Researcher: The target is the SMI1-KNR4 cell-wall protein from Agreia pratensis, possibly one domain of it. What stands out at its binding site is an exposed phenylalanine on a helix, with a tyrosine one turn along. These are the sequences.
Target: MTYSDLAALLRGLPDAEFGSGASEDDISQAEGLIGPLVGEYRSFLEEFGWANIRHLEIFGLGDGTTTANDLVKTTLFERSYGRIPHLVPVENIGTGDLCCVRQVPGTLYDSPVILSPLDSGEADYIEDREGFAHWLIERVKNII
Starting minibinder: MQEFLREYLENAAAKALRFPPTSDDYRAAREKFERNVEHYKRIPDLAEVAEEVYRVGREEMERQ

This is the structural model for those sequences.
């Protein structure tokens, strides 16, 4: 239900740009490089690929990605200097912090969205307890 | 690594330039670009690239 609410919201946005969705091969290749892609973010990758929603840029996969929004390239780059070794970034927010999801399948719920602070002395924390779909719905509502 | 960062930051600046300079979207995108530049300037191997892209990007933003 929550992912369906996200998908309906995104499809209704007049000025948003999306990819055409990532194939199973695209996702499998990404998983070989950066680890598992699961939950609502995986569903987003399958249906939309990536998203540009006004100034928001959601990292993703598939046709039309650039260096700046390619999930694999961005993840590997950030990990190359020790950042987010066990998380997958979905957006670099305006503070330089990364919003991320976990790579371990959840039990009863999708993974929460985790904020990885820019300051290396600060610990990661839960940005959204409900998960990717709820987090992105709220992000979009805050900019329209 | 340096090549990736150059492209990444150039795309961030280009994103900001897609919006009208008076818009909330421009302000948010410019802030994001500037914050990312400041982050990577603190990483020794990346600082020079980050400063160069900032200079070019800021000059382009000031022209509009």
């Amino acid at each position: 239900m929550t992912y369906s609410d996200l998908a309906a919201l995104l499809r209704g946005l007049p000025d948003a740009e999306f990819g055409s969705g990532a194939s199973e091969d695209d996702i499998s290749q990404a998983e070989g490089l950066i680890g598992p892609l699961v939950g609502e973010y995986r569903s987003f990758l399958e249906e939309f690929g990536w998203a540009n929603i006004r100034h928001l840029e959601i990292f993703g996969l598939g046709d039309g990605t650039t260096t700046a929004n390619d999930l694999v390239k961005t993840t590997l780059f950030e990990r190359s200097y020790g950042r987010i070794p066990h998380l997958v970034p979905v957006e670099n927010i305006g503070t330089g912090d990364l919003c991320c999801v976990r790579q371990v399948p959840g039990t009863l719920y999708d993974s929460p969205v985790i904020l990885s602070p820019l300051d290396s002395g600060e610990a990661d924390y839960i940005e959204d307890r409900e998960g990717f779909a709820h987090w992105l719905i709220e992000r979009v509502k805050n900019i329209i | 690594m340096q090549e990736f960062l150059r492209e990444y930051l150039e795309n961030a600046a280009a994103k900001a330039l897609r919006f009208p300079p008076t818009s909330d979207d421009y302000r948010a995108a410019r802030e994001k670009f500037e914050r990312n530049v400041e982050h990577y300037k603190r990483i020794p191997d990346l600082a020079e690239v980050a400063e160069e892209v900032y200079r070019v990007g800021r000059e382009e933003m000031e022209r509009q």
What does the binder place against that phenylalanine, Phe77?

Modeller: Met1, Phe4, Leu5, Tyr40 and Leu46 all pack on it. Elsewhere, helix 1 runs past the target's Thr67 and Ala68, while helix 2 spans from Arg54 and His55 to Asn92, Thr95 and Leu118. Everything said here, structures and outcomes alike, is computed; nothing has been measured.

Researcher: Take E7Y/D25E first. Glu7, on helix 1, hydrogen-bonds to the target's Thr67; Asp25, on helix 2, forms a salt bridge with Arg54 and a hydrogen bond to His55.

Modeller: Predicted binding is reduced, so the parent sequence stays. Neither new side chain is placed with confidence. Glu25 keeps the negative charge but is longer, and Tyr7 gives up its charge; either could disturb the fit, and the pair can't be separated.

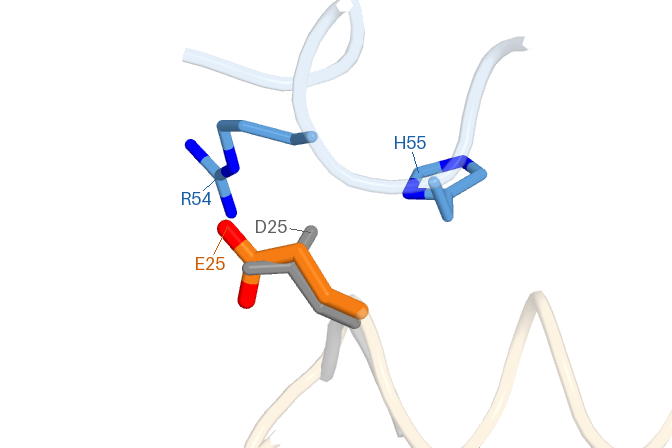
Close-up of D25E near the target's Arg54 and His55, with the old side chain gray, the new one orange and the target's residues blue. These views use one predicted model apiece and draw its polar contacts as dashes; the discussion ignores those that don't recur across predictions.

Researcher: Next is M1N/H39R. Met1 lies on Phe77, and His39, on helix 2, hydrogen-bonds to the target's Tyr81 and packs on Leu118.

Modeller: This variant is superior by the score and becomes the parent sequence. Asn1 still covers Phe77 and adds hydrogen bonds to Ser80 and Tyr81. Arg39 forms salt bridges with the target's Asp97 and Asp119. Added polar and charged partners probably help, though the shares of the two changes are unknown.

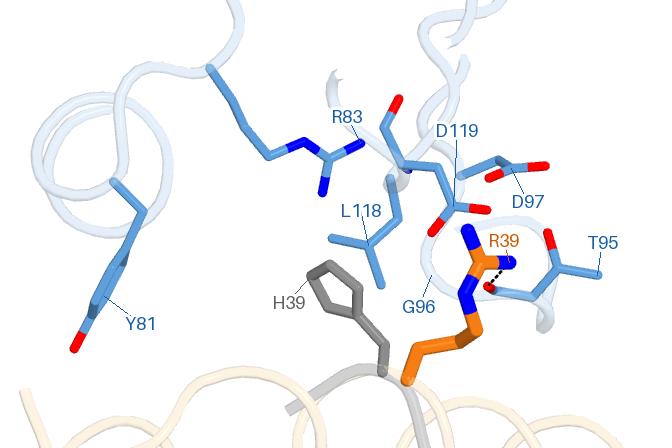
Close-up of H39R among the target's Tyr81, Arg83, Thr95, Gly96, Asp97, Leu118 and Asp119.

Researcher: What about K32Q/D45L? Lys32, on helix 2, now has a salt bridge with the target's Glu57 and a hydrogen bond to the backbone of Asn92. Asp45, at helix 3, hydrogen-bonds to Tyr81.

Modeller: Predicted affinity decreases sharply, and the parent sequence is kept. Neither replacement has a reliable position. Both changes remove a charge, and Leu45 also can't hydrogen-bond to Tyr81 through its side chain, but this variant alone doesn't say which matters.

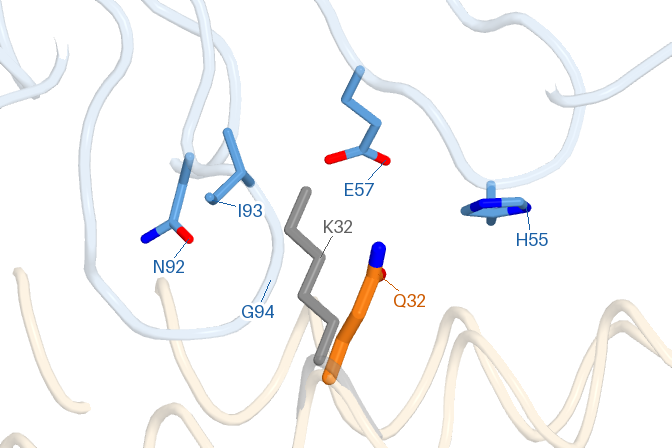
Close-up of K32Q, from the variant that also carries D45L, by the target's His55, Glu57, Asn92, Ile93 and Gly94.

Researcher: Then try K32Q alone, on that same parent sequence.

Modeller: Predicted binding is essentially unchanged, and the parent sequence stays. Gln32 keeps only its packing on Gly94, while the binder's Lys15 moves its hydrogen bond from the backbone of Arg54 to that of His55. Losing the Glu57 salt bridge appears tolerable here, so the earlier drop points to D45L, or to the two changes together.

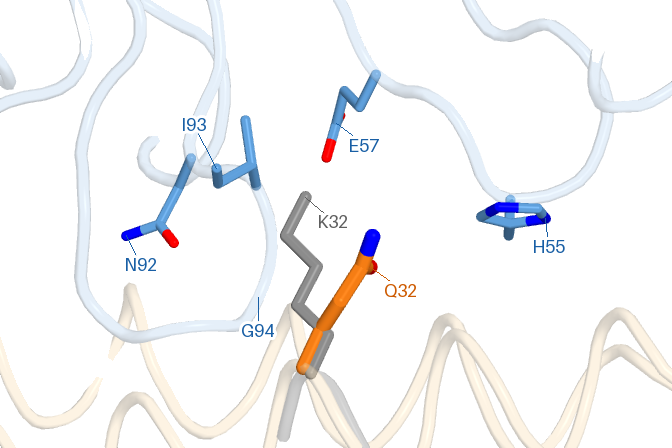
Close-up of K32Q as a single change, by the target's His55, Glu57, Asn92, Ile93 and Gly94.

Researcher: On helix 1, Asn11 only packs on the target's Ala68. How does N11Q do?

Modeller: It is computed to be favorable and is carried forward. Gln11 hydrogen-bonds to Thr66 and to the backbone of Ala68, and packs on Thr67 as well as Ala68. The likely reason is length: the same amide group on a longer side chain reaches more of this loop.

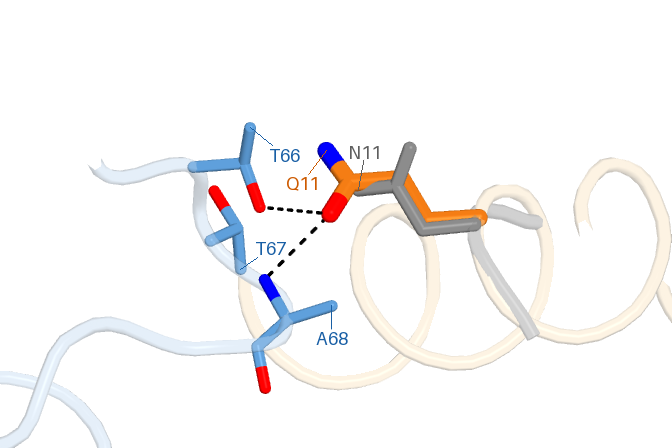
Close-up of N11Q against the target's Thr66, Thr67 and Ala68.

Researcher: Now L5A/R63A. Leu5 packs on Phe77 from helix 1; Arg63, near the end of helix 3, has no lasting contact with the target.

Modeller: Predicted binding is improved, and this becomes the parent sequence. Yet Ala5 no longer holds on to Phe77, Ala63 touches nothing, and Tyr40 loses a hydrogen bond to the target's Glu78. The contacts don't explain the gain, nor can it be assigned to either change.

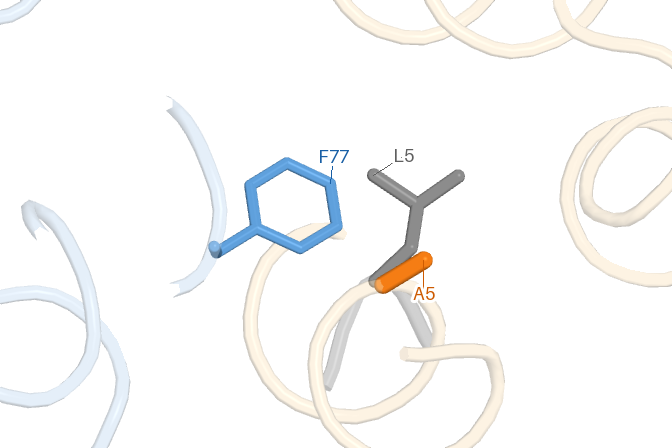
Close-up of L5A facing the target's Phe77.

Researcher: F19Y/I43F alters two loop residues. Phe19 packs on the target's Arg54 and His55, and Ile43 on Tyr81.

Modeller: The variant is inferior by the score, so the parent sequence holds. Tyr19 gains a hydrogen bond to the backbone of Arg54 but loses its packing there; Phe43 still packs on Tyr81. One possible reason is that the polar contact doesn't repay the lost packing, though the bulkier Phe43 may also contribute.

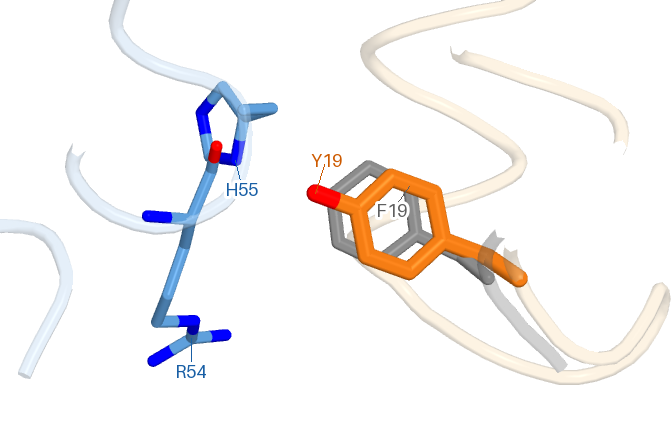
Close-up of F19Y beside the target's Arg54 and His55.

Researcher: And E31Q/R39Y? Glu31 only grazes the target's Gly94. In the current parent sequence, Arg39 pairs with Glu78 and packs on Leu118.

Modeller: Predicted affinity increases, and the variant is carried forward. Gln31 makes the same glancing contact. Tyr39 hydrogen-bonds to Glu78 and packs on both Glu78 and Leu118. An aromatic ring with a polar hydroxyl plausibly suits this mixed patch, but E31Q isn't tested separately.

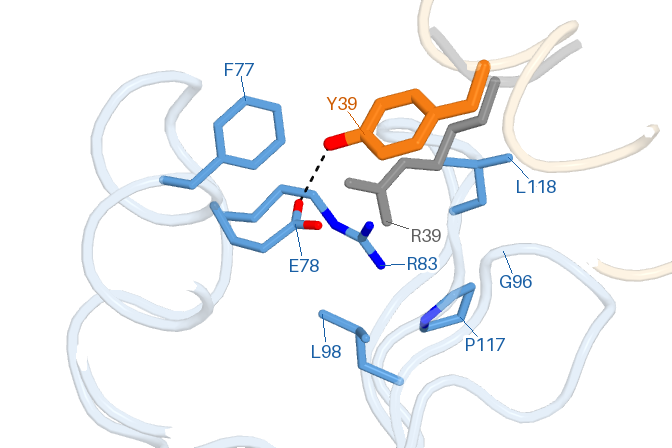
Close-up of R39Y among the target's Phe77, Glu78, Arg83, Gly96, Leu98, Pro117 and Leu118.

Researcher: F4W/F19A touches both ends of the site: Phe4 sits on the target's Thr67, Lys73, Thr74 and Phe77, and Phe19 on Arg54 and His55.

Modeller: Predicted binding is greatly reduced; the parent sequence stays. Neither new residue is confidently placed. Trp4 is larger than the ring it replaces and Ala19 much smaller, so either could spoil the packing.

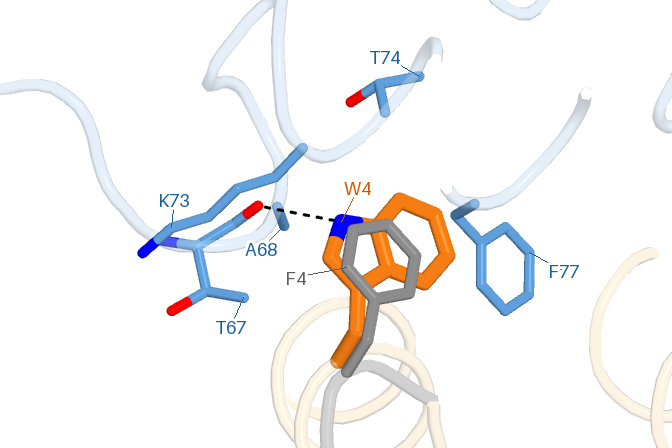
Close-up of F4W near the target's Thr67, Ala68, Lys73, Thr74 and Phe77.

Researcher: What does Y39F do? It removes just the hydroxyl from the residue that bonds to Glu78 and packs on Leu118.

Modeller: It is computed to be unfavorable, and the parent sequence remains. Phe39 packs on the target's Arg83 and Leu118 but has no hydrogen bond to Glu78. Arg42 picks up a salt bridge with Asp119, which evidently isn't enough. The hydroxyl seems to earn its place beside the acidic residue.

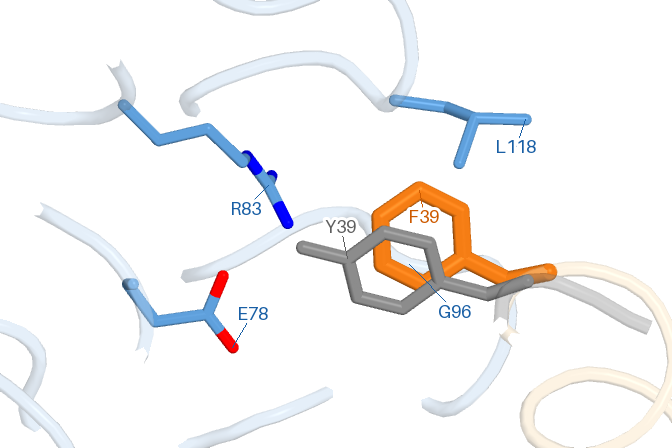
Close-up of Y39F with the target's Glu78, Arg83, Gly96 and Leu118.

Researcher: Back to position 32 with K32S. Lys32 again bridges to Glu57 and bonds to the backbone of Asn92.

Modeller: Predicted affinity falls a long way, and the parent sequence is retained. Ser32 keeps only packing on Gly94, much as Gln32 does. Loss of charge alone therefore fits poorly with the earlier neutral result; the shorter side chain may be the difference, although the two parent sequences are not the same.

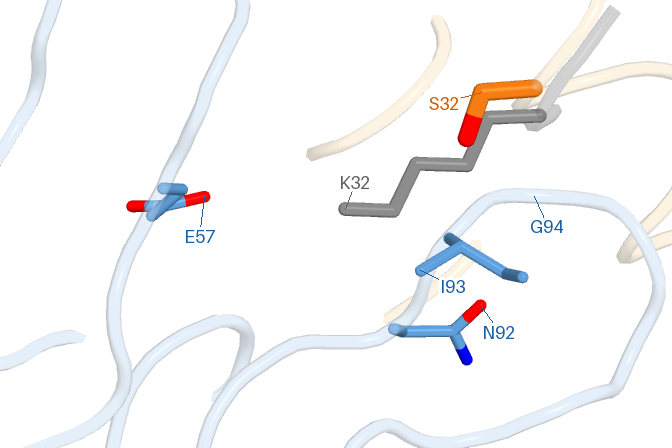
Close-up of K32S near the target's Glu57, Asn92, Ile93 and Gly94.

Researcher: N36Y/Y39Q changes two helix 2 residues: Asn36 hydrogen-bonds to the target's Asn92, and Tyr39 to Glu78.

Modeller: This one is far inferior by the score, leaving the parent sequence in place. Tyr36 keeps the Asn92 bond and adds packing on Gly96. Gln39 retains Leu118 but loses Glu78, and Lys32 loses its salt bridge with Glu57. Losing the aromatic ring at 39 may hurt, but the larger residue at 36 is not cleared.

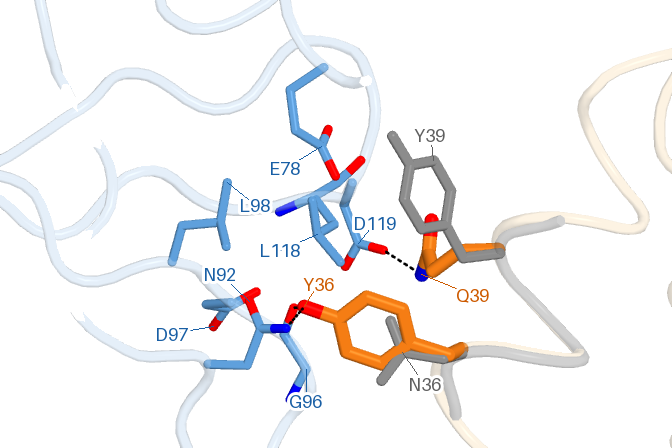
Close-up of N36Y/Y39Q among the target's Glu78, Asn92, Gly96, Asp97, Leu98, Leu118 and Asp119.

Researcher: How about R35N/L46Q? Arg35 packs on the target's Thr95 from helix 2, and Leu46, on helix 3, packs on Phe77 and Tyr81.

Modeller: Predicted binding is reduced, and the parent sequence stands. Asn35 hydrogen-bonds to the backbone of Gly94, and Gln46 to Tyr81, but the packing on Phe77 at 46 is gone, and Asn1 loses Tyr81. A polar side chain is probably a poor match for Phe77, though R35N may share the blame.

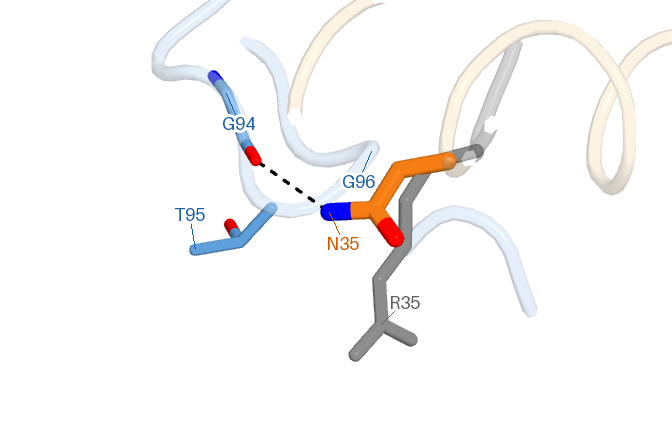
Close-up of R35N by the target's Gly94, Thr95 and Gly96.

Researcher: F19L/R42L puts leucine at two sites. Phe19 covers Arg54 and His55; Arg42 only brushes Leu118.

Modeller: Predicted affinity decreases strongly, so the parent sequence is unchanged. Neither leucine has a dependable position. Leu19 lacks the aromatic ring and Leu42 the positive charge; which loss matters is open.

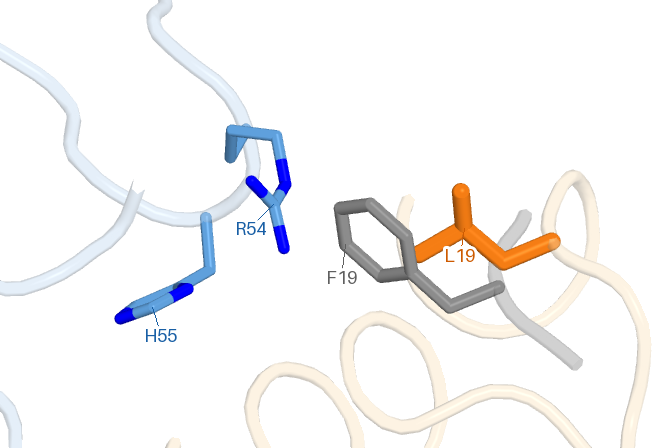
Close-up of F19L beside the target's Arg54 and His55.

Researcher: Then Y8I/R42K. Tyr8, on helix 1, packs on Ala68 and hydrogen-bonds to the target's Asn92.

Modeller: The variant is computed to be strongly unfavorable; the parent sequence stays. Ile8 packs on Thr67 and Ala68 but cannot replace the hydrogen bond to Asn92, which is the likeliest cost. Lys42 has no steady contact, and Lys32 loses its bridge to Glu57.

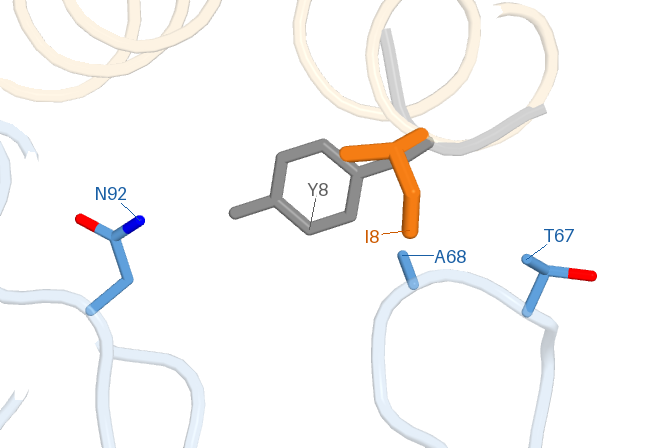
Close-up of Y8I near the target's Thr67, Ala68 and Asn92.

Researcher: E7F/D25F replaces both acids, the partners of Thr67 and of Arg54 and His55, with phenylalanine.

Modeller: Predicted binding drops heavily, and the parent sequence is kept. Neither ring is placed with confidence. Phe25 cannot pair with the positive Arg54, a plausible cause, but Phe7 changes at the same time.

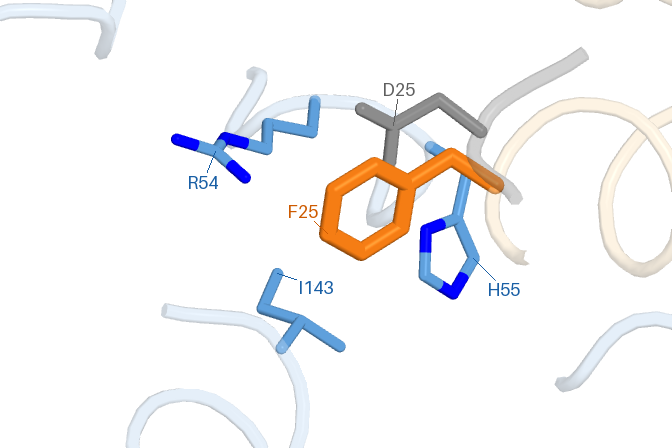
Close-up of D25F by the target's Arg54, His55 and Ile143.

Researcher: N1E/Q11K alters two polar residues. Asn1 bonds to Ser80 and Tyr81; Gln11 to Thr66 and the backbone of Thr67 and Ala68.

Modeller: It is inferior by a wide margin, and the parent sequence remains. Glu1 keeps Ser80 but loses the hydrogen bond to Tyr81; Lys11 keeps only packing on Ala68. Neutral amides may suit both spots better than charges, with the two effects unseparated.

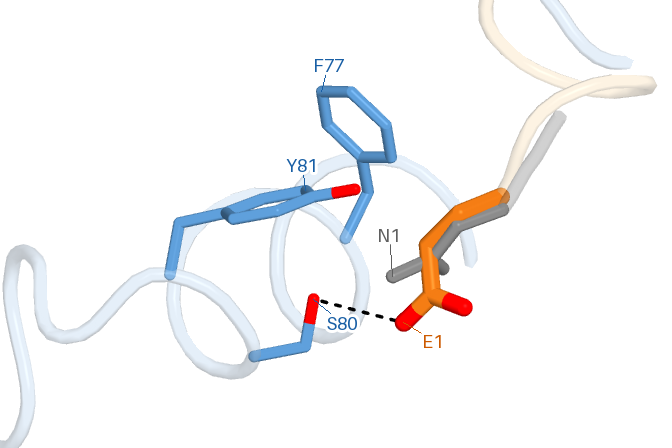
Close-up of N1E with the target's Phe77, Ser80 and Tyr81.

Researcher: L46Y is a single change at the residue packed on Phe77 and Tyr81.

Modeller: Predicted affinity decreases markedly; the parent sequence holds. Tyr46 still packs on Phe77 but not on Tyr81. Tyr39 gains Tyr81, while Asn1 loses Phe77 and its hydrogen bonds. The larger ring probably crowds out neighbors.

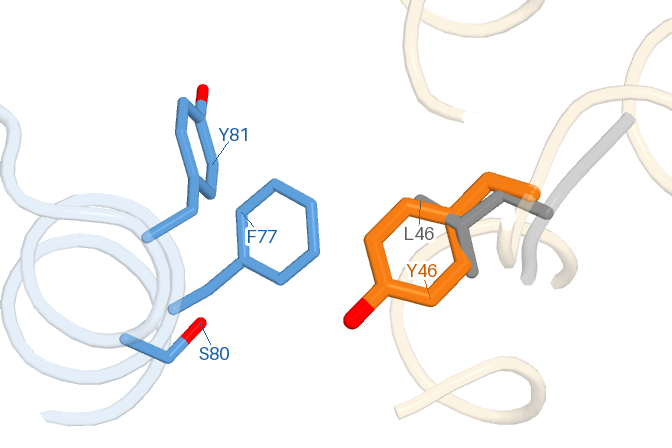
Close-up of L46Y against the target's Phe77, Ser80 and Tyr81.

Researcher: And Y40K/L46I, with both old residues on Phe77?

Modeller: Predicted binding is much reduced, and the parent sequence is not replaced. Lys40 still packs on Phe77, but Ile46 barely reaches Tyr81 and leaves Phe77. Ile43 moves onto Phe77, and Arg42 bridges to Asp119, without compensating. Weaker nonpolar cover of Phe77 is a likely reason.

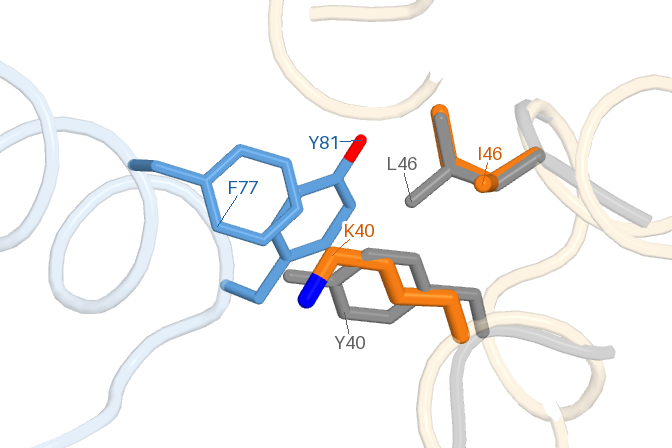
Close-up of Y40K/L46I around the target's Phe77 and Tyr81.

Researcher: Which sequence is best overall?

Modeller: The one from E31Q/R39Y, which also carries M1N, L5A, N11Q and R63A. It is predicted to be far superior to the start.
Final design: NQEFAREYLEQAAAKALRFPPTSDDYRAARQKFERNVEYYKRIPDLAEVAEEVYRVGREEMEAQ

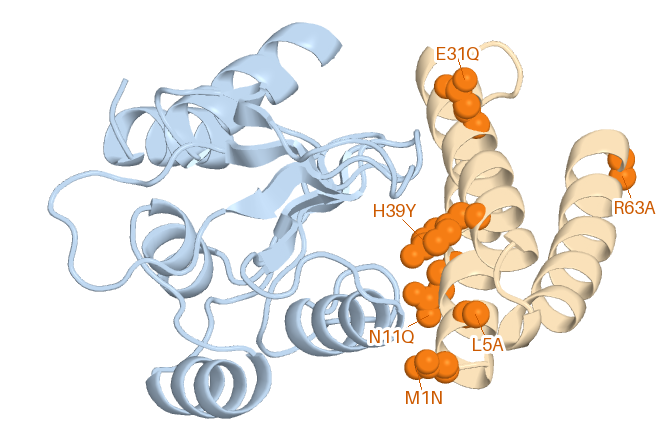
The whole final complex, target pale blue and binder pale orange, with side chains that differ from the start as orange spheres.

Researcher: So what does this target want from a binder?

Modeller: The predictions favor a nonpolar cover for Phe77, edged with polar groups. Leucine at 46 is the clearest case: tyrosine alone is much worse, and glutamine and isoleucine fail in company. Phe4 and Tyr40 belong to the same cover, though their replacements are tested only in pairs. Asn1 adds hydrogen bonds to Ser80 and Tyr81.

At 39, tyrosine is favored: its ring meets Leu118 and its hydroxyl serves Glu78, and removing the hydroxyl alone costs binding in the model. At 11, a long neutral amide suits the Thr66 to Ala68 loop. At 32, a long side chain looks safer than serine; lysine also offers Glu57 a charge, but glutamine does equally well in an earlier parent sequence.

Glu7, Tyr8, Phe19 and Asp25 are best kept, with more doubt, since every change there comes paired with another. The things to avoid are oversized or polar residues at 46, a short one at 32 and, more tentatively, loss of the acid facing Arg54. Contacts are not the whole story either: L5A/R63A improves the prediction while giving some up.